# Designing a minibinder against a DUF2628 protein

The target is a DUF2628 domain-containing protein from Variovorax terrae, possibly just one domain of it.

Target sequence: MNNTESAQDRPTLSETWKKRFALIDKAGGPDWGHVSTLPFQERVTVCFNLWACLFGPFYYLAKGLWKKAIAYAGLCFVLGLANDYVEAEFGAGNFIFGNGAVLLFPIFANMDYFKKVRLGDNGWW

Its site is mostly helical and hydrophobic, and a 91-residue minibinder meets it with two helices and their connecting loop.

Starting binder: HPPDSPDGAAERKILRPLLVELKIFVKEYHKNVTPIAKDPIGNAIRAFGFSPSDARTFRSMMAKELVKIKKFLADSIEALDDAIDEIDALN

Structure prediction before any mutation:
Amino acid sequence: MNNTESAQDRPTLSETWKKRFALIDKAGGPDWGHVSTLPFQERVTVCFNLWACLFGPFYYLAKGLWKKAIAYAGLCFVLGLANDYVEAEFGAGNFIFGNGAVLLFPIFANMDYFKKVRLGDNGWW
Amino acid sequence: HPPDSPDGAAERKILRPLLVELKIFVKEYHKNVTPIAKDPIGNAIRAFGFSPSDARTFRSMMAKELVKIKKFLADSIEALDDAIDEIDALN
Repeated sequence: MNNTESAQDRPTLSETWKKRFALIDKAGGPDWGHVSTLPFQERVTVCFNLWACLFGPFYYLAKGLWKKAIAYAGLCFVLGLANDYVEAEFGAGNFIFGNGAVLLFPIFANMDYFKKVRLGDNGWW
Repeated sequence: HPPDSPDGAAERKILRPLLVELKIFVKEYHKNVTPIAKDPIGNAIRAFGFSPSDARTFRSMMAKELVKIKKFLADSIEALDDAIDEIDALN
């Protein structure tokens, strides 16, 4: 099969990414409008990327998402400071976003790459 | 492959310590990636309120991905070893 993509298209997608993109289309595209209609395994495939979870902003940089890498890392830094304040005032475990701030990377990685490759949207958000 | 350039000796002096430090970091991460992954996997289960059966499915899916990540880290260590060995062979 020949790859006749437009000049905006980047590299040929792997089979894994082809599946992810198909499931994102099924989920209603970038809005996740129909994600709740998917079976759990498909929701995980759309909404969670363990590589992005473990490599964080470095995974985003490797995928060419440098603006989002900076934005999400900055947000994680701010939420970390907020978590430190809450722990000092109210004890550990009272700020629900403190330990979960790094989940920005895995939750949005698949959609952010979809936006870049399919929609040409490589912004800060 | 080693560089063909006669200027390569200066580049190898700079590059070798960086590859060694990267190799040390990647080896440590490879050793610890399974326990490191437990926290964010657990955080995701709590944040989204997965049922016990969904949590088991999620952990199974993440375990399969973690195998691929560990292989990538192991392959990366091997590639770094090969690069360092090529530098040492030229010196």

All structures and effects here come from computation, not experiment. Each round mutates the template, the best binder so far, and is compared with it.

## The contact face of the helices

What happens to binding with A44I, M62I, E65L and L66Y together? It likely drops sharply, and no reliable complex emerges. In the template, binder A44 and M62 touch target F48, while M62, E65 and L66 surround target L50. E65 also hydrogen-bonds to target W51, which a leucine side chain cannot do. Crowding or that lost bond could be responsible, but the mutations cannot be separated.

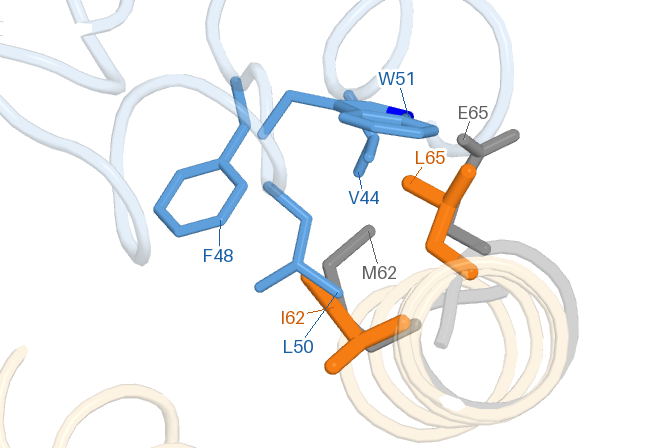
E65L and M62I overlaid on the template's pose near target V44, F48, L50 and W51, with old side chains gray, new ones orange and target residues blue. Only one of the repeated predictions is pictured each time, with dashes for its possible hydrogen bonds; the text follows the consensus of the predictions, so the two can differ.

Does T57E loosen the binder's hold? No, the predicted hold is about the same, so the template stays. Like threonine, glutamate lies against target F40 and Q41, and it adds a hydrogen bond to Q41. That bond may merely replace one with water.

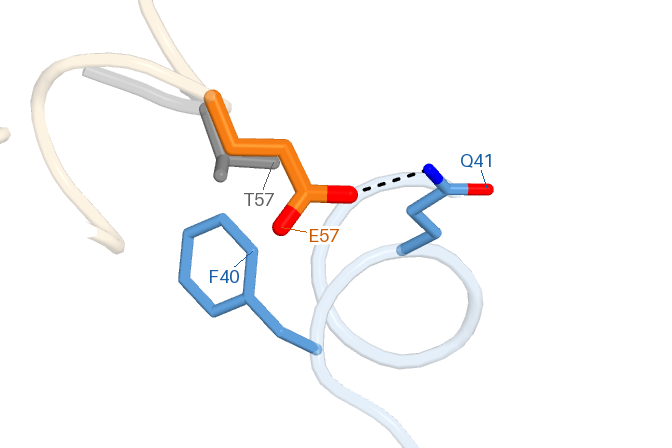
T57E beside target F40 and Q41.

Do D54M, T57I, M62N and L73F enhance binding? No, predicted binding falls steeply, with no dependable pose. Binder D54 and T57 normally meet target F40, and L73 meets target F55. Putting polar asparagine at M62, against hydrophobic target F48 and L50, looks costly, though any of the four may contribute.

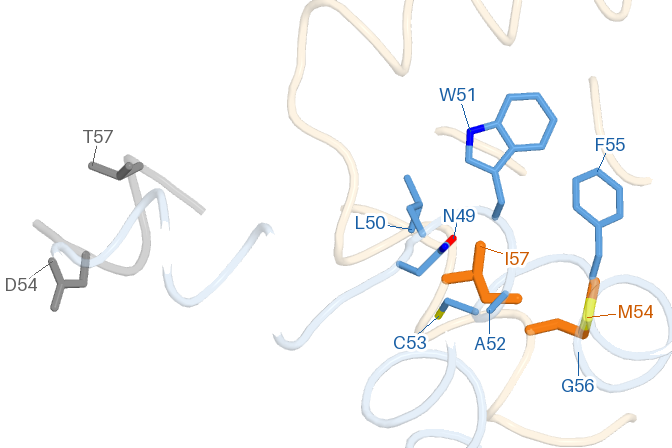
D54M and T57I overlaid on the template's pose, with target residues including L50, W51 and F55.

What does M62V alone do to binding? It likely weakens it greatly, and the binder finds no convincing placement. Methionine is long and flexible, reaching both target F48 and L50. Valine is also hydrophobic but short and branched, so reach and shape seem to matter here.

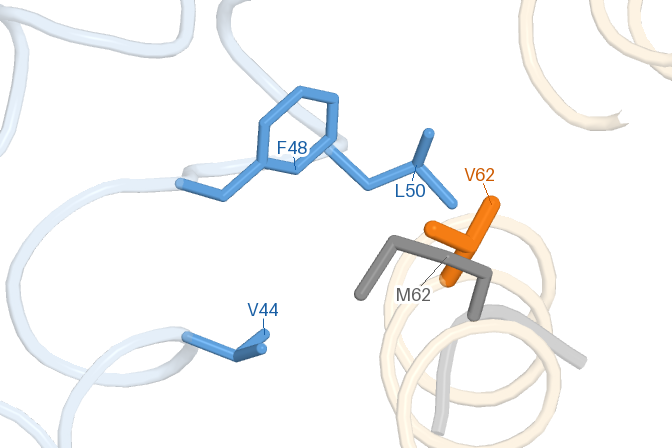
M62V overlaid on the template's pose near target V44, F48 and L50.

Might I41F reduce the hold? Yes, the predicted loss is large, leaving no trustworthy complex. Binder I41 rests against target L50, and a broad, rigid ring may not fit that space.

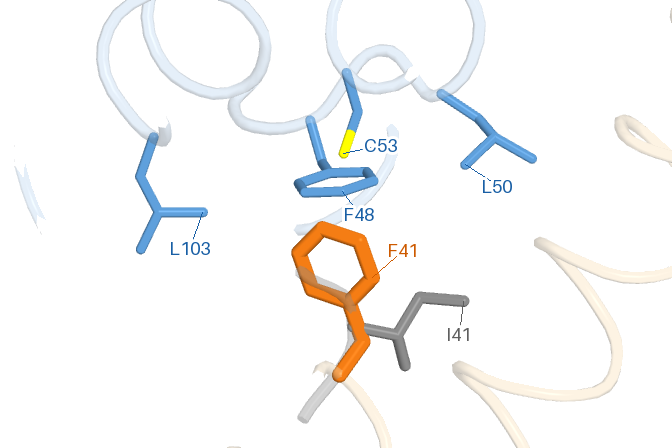
I41F with target F48, L50, C53 and L103.

## The connecting loop and positions off the interface

Does F50Y improve binding? Yes, predicted binding improves, and this variant becomes the template. Both rings at this loop position lie against target F40. The hydroxyl may suit a partly exposed edge, but no new contact explains the gain.

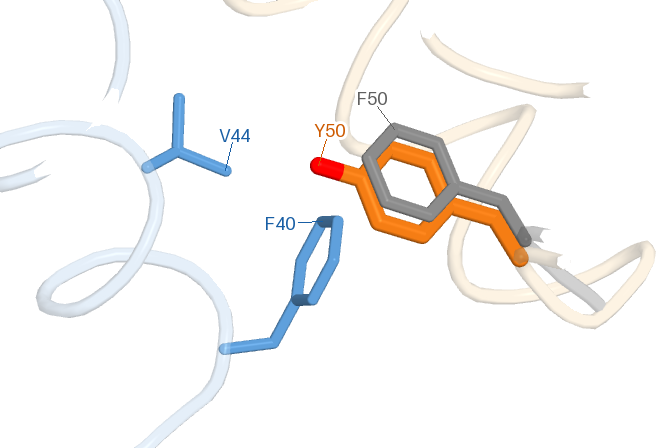
F50Y beside target F40 and V44.

What happens to binding in the K64A variant? It likely stays put, and we keep lysine. Neither side chain makes lasting contact with the target, so trimming it presumably costs the interface little.

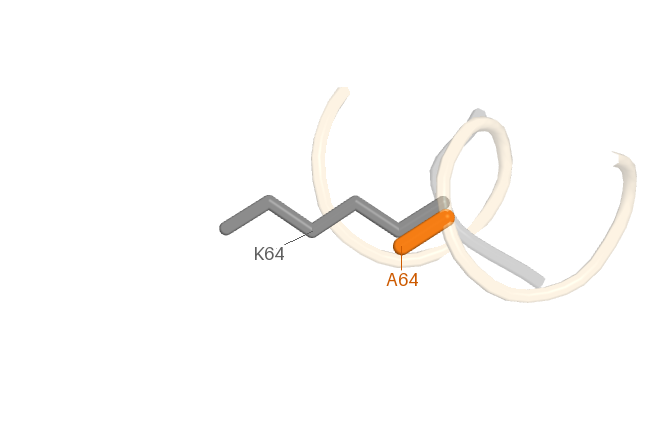
K64A, with no target residue close enough to draw.

Does G8S weaken the hold? No, the predicted hold becomes firmer, and serine joins the template. Neither residue touches the target consistently. Replacing flexible glycine may steady the first helix, but the contacts offer no explanation.

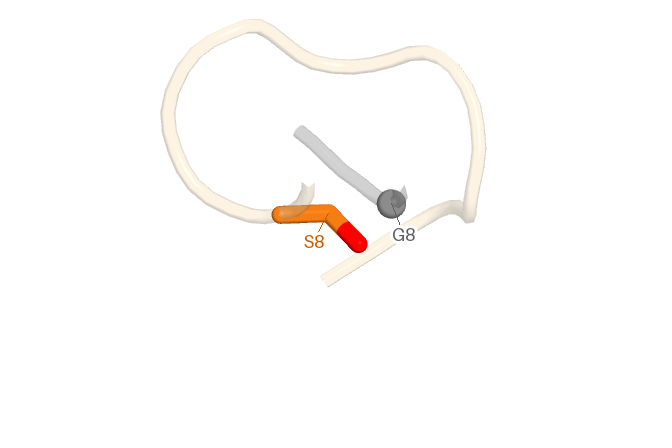
G8S, with no target residue in drawing range.

## Aromatic contacts and the first helix

Does F72R strengthen binding? No, predicted binding is far poorer, with no credible pose. Binder F72 sits against the rings of target W51 and F55. Arginine trades a flat hydrophobic surface for a flexible, charged one, which probably suits this patch poorly.

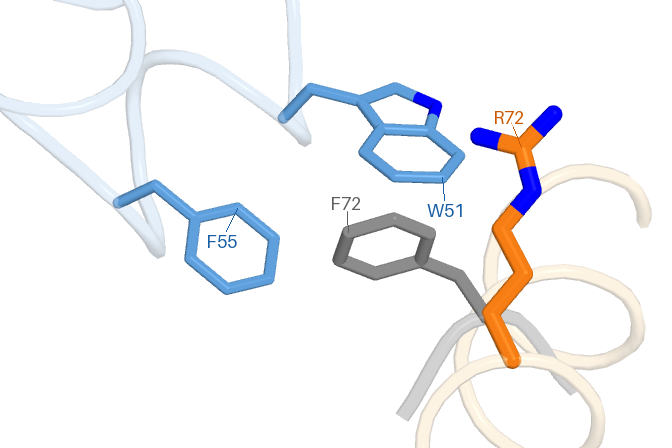
F72R overlaid on the template's pose beside target W51 and F55.

Where does binding go with P40K, A47K, M61Q and L73Q? It likely goes far down, and the complex becomes uncertain. In the template, binder P40 touches target C53, A47 grazes target L103, M61 covers target Q41 and V44, and L73 meets target F55. Each replacement brings polarity to a mostly oily surface, a plausible shared cause.

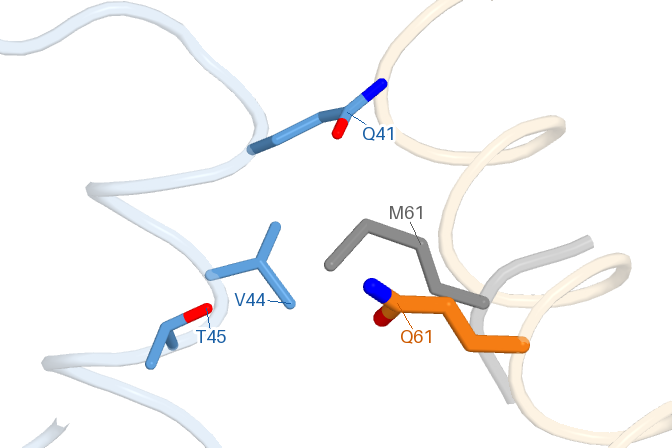
M61Q overlaid on the template's pose near target Q41, V44 and T45.

Is the hold reduced by F48I? Yes, it is predicted to weaken, so phenylalanine stays. The binder's F48 reaches target I107, whereas isoleucine keeps no stable target contact. The shorter side chain apparently cannot span the gap.

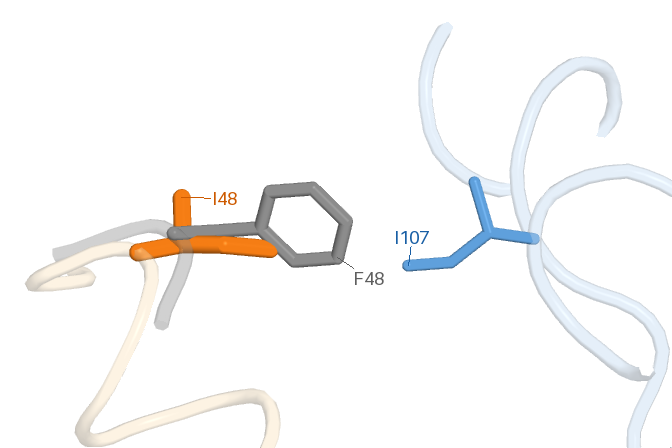
F48I beside target I107.

Do P3D, S8D, N43L and T57I enhance binding? No, computed binding declines, and the set is dropped. Binder positions 3 and 8 remain off the interface, 43 still only brushes target N99, and 57 still meets target F40 and Q41.

Elsewhere, binder P40 moves from target C53 to L54, and binder F48 gains contact with the target's own F48. Binder A37 loses target L54, and binder I41 loses target L50. The first helix seems to have shifted, though we cannot say which mutation moved it.

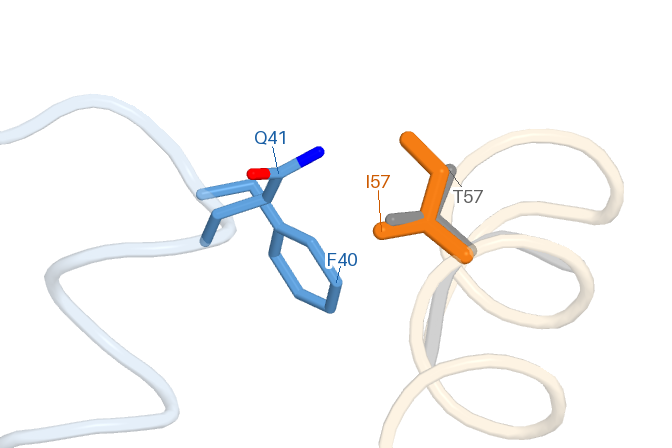
T57I beside target F40 and Q41.

What becomes of binding with A37R? It likely falls a long way, and no reliable pose remains. The binder's small A37 sits against target L54, where a long, charged arginine probably finds neither room nor a partner.

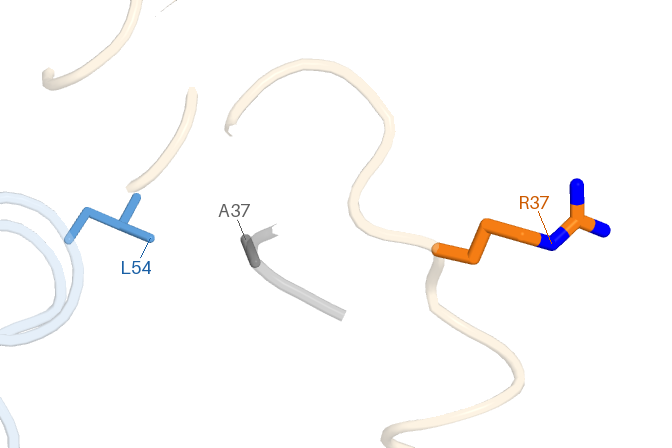
A37R overlaid on the template's pose beside target L54.

Do T34D, P40H, A47F and T57E loosen the hold? No, the predicted hold tightens, and all four enter the template. Binder A47 only skimmed target L103, but phenylalanine spreads across target F95, L103 and I107. Binder H40 keeps the contact with target C53, and D34 stays off the interface. E57 still meets target F40 and Q41, this time without the hydrogen bond, and binder L66 loses target L50.

The added hydrophobic packing is an attractive explanation, especially since T57E alone changed little. Still, A47F is not tested by itself, so the credit belongs to the group.

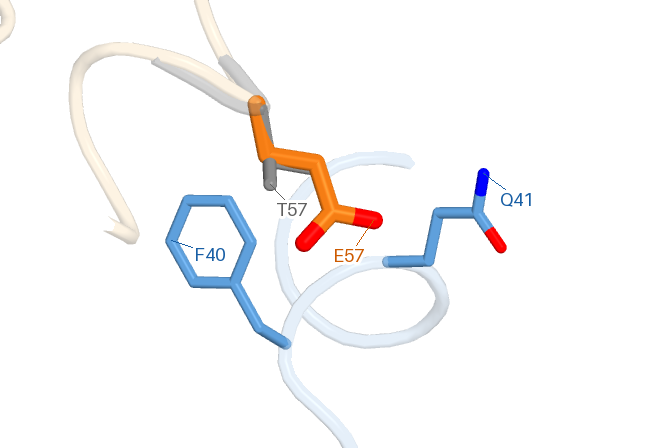
T57E beside target F40 and Q41.

## Around target L54 and F55

Does F72I enhance binding? No, predicted binding weakens, and F72 stays. Isoleucine keeps contact with target W51 but loses target F55, and the hydrogen bond from binder E65 to W51 disappears. Compared with arginine earlier, this suggests that hydrophobicity helps, but that covering both target residues takes the ring's breadth.

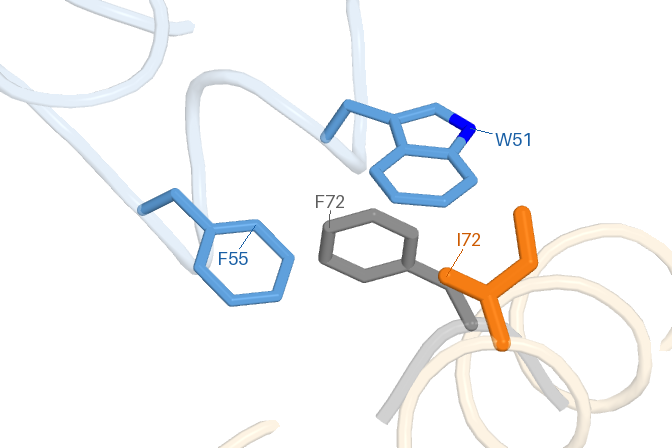
F72I beside target W51 and F55.

How does binding respond to V33I? It likely stays about level, so valine remains. Isoleucine turns a glancing touch on target L54 into real packing, and binder H40 also reaches L54. Extra contact evidently need not pay, perhaps because the binder already covers this leucine well.

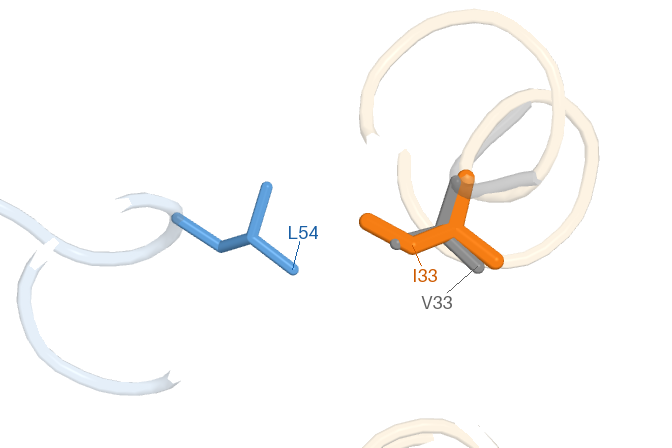
V33I beside target L54.

Do A44L, E57P, F58Y and I69G reduce the hold? Yes, the predicted loss is severe, with no dependable complex, and the template stands. Glycine removes the binder side chain that touches target L50, W51, L54 and F55, and proline can disrupt the second helix. Leucine adds bulk against target F48, while tyrosine brings a hydroxyl toward target F40, V44 and F48. Any of these could do harm.

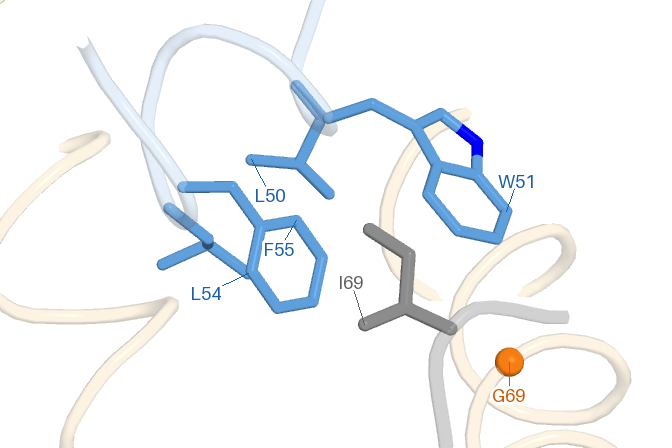
I69G overlaid on the template's pose near target L50, W51, L54 and F55.

## The whole interface

The best design carries G8S, T34D, P40H, A47F, F50Y and T57E. It is predicted to bind far better than the starting binder, with a confidently modelled interface.

Final binder: HPPDSPDSAAERKILRPLLVELKIFVKEYHKNVDPIAKDHIGNAIRFFGYSPSDAREFRSMMAKELVKIKKFLADSIEALDDAIDEIDALN

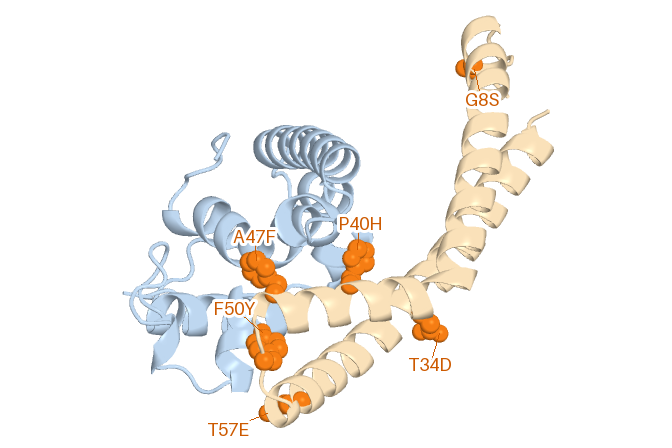
The final complex, with the target pale blue, the binder pale orange and side chains that differ from the start as orange spheres.

So what does this target want? The predictions favor closely fitted hydrophobic side chains. Single mutations argue for the binder's long M62 against target F48 and L50, compact I41 near target L50 and small A37 against target L54. They also favor aromatic rings at binder 72 for target W51 and F55, and at binder 48 for target I107. Tyrosine is preferred at binder 50, beside target F40, and serine over glycine at binder 8, away from the site.

With less direct evidence, the predictions favor binder F47 over target F95, L103 and I107, and retaining binder A44, F58, M61, I69 and L73. Polar groups have a place where the modelled complex offers partners: binder E65 bonds to target W51, and binder Y29 to the backbone of target L54.

The predictions discourage charge against the hydrophobic patches, extra bulk in snug positions and shortening side chains that bridge target residues. An added contact or hydrogen bond alone does not guarantee better predicted binding.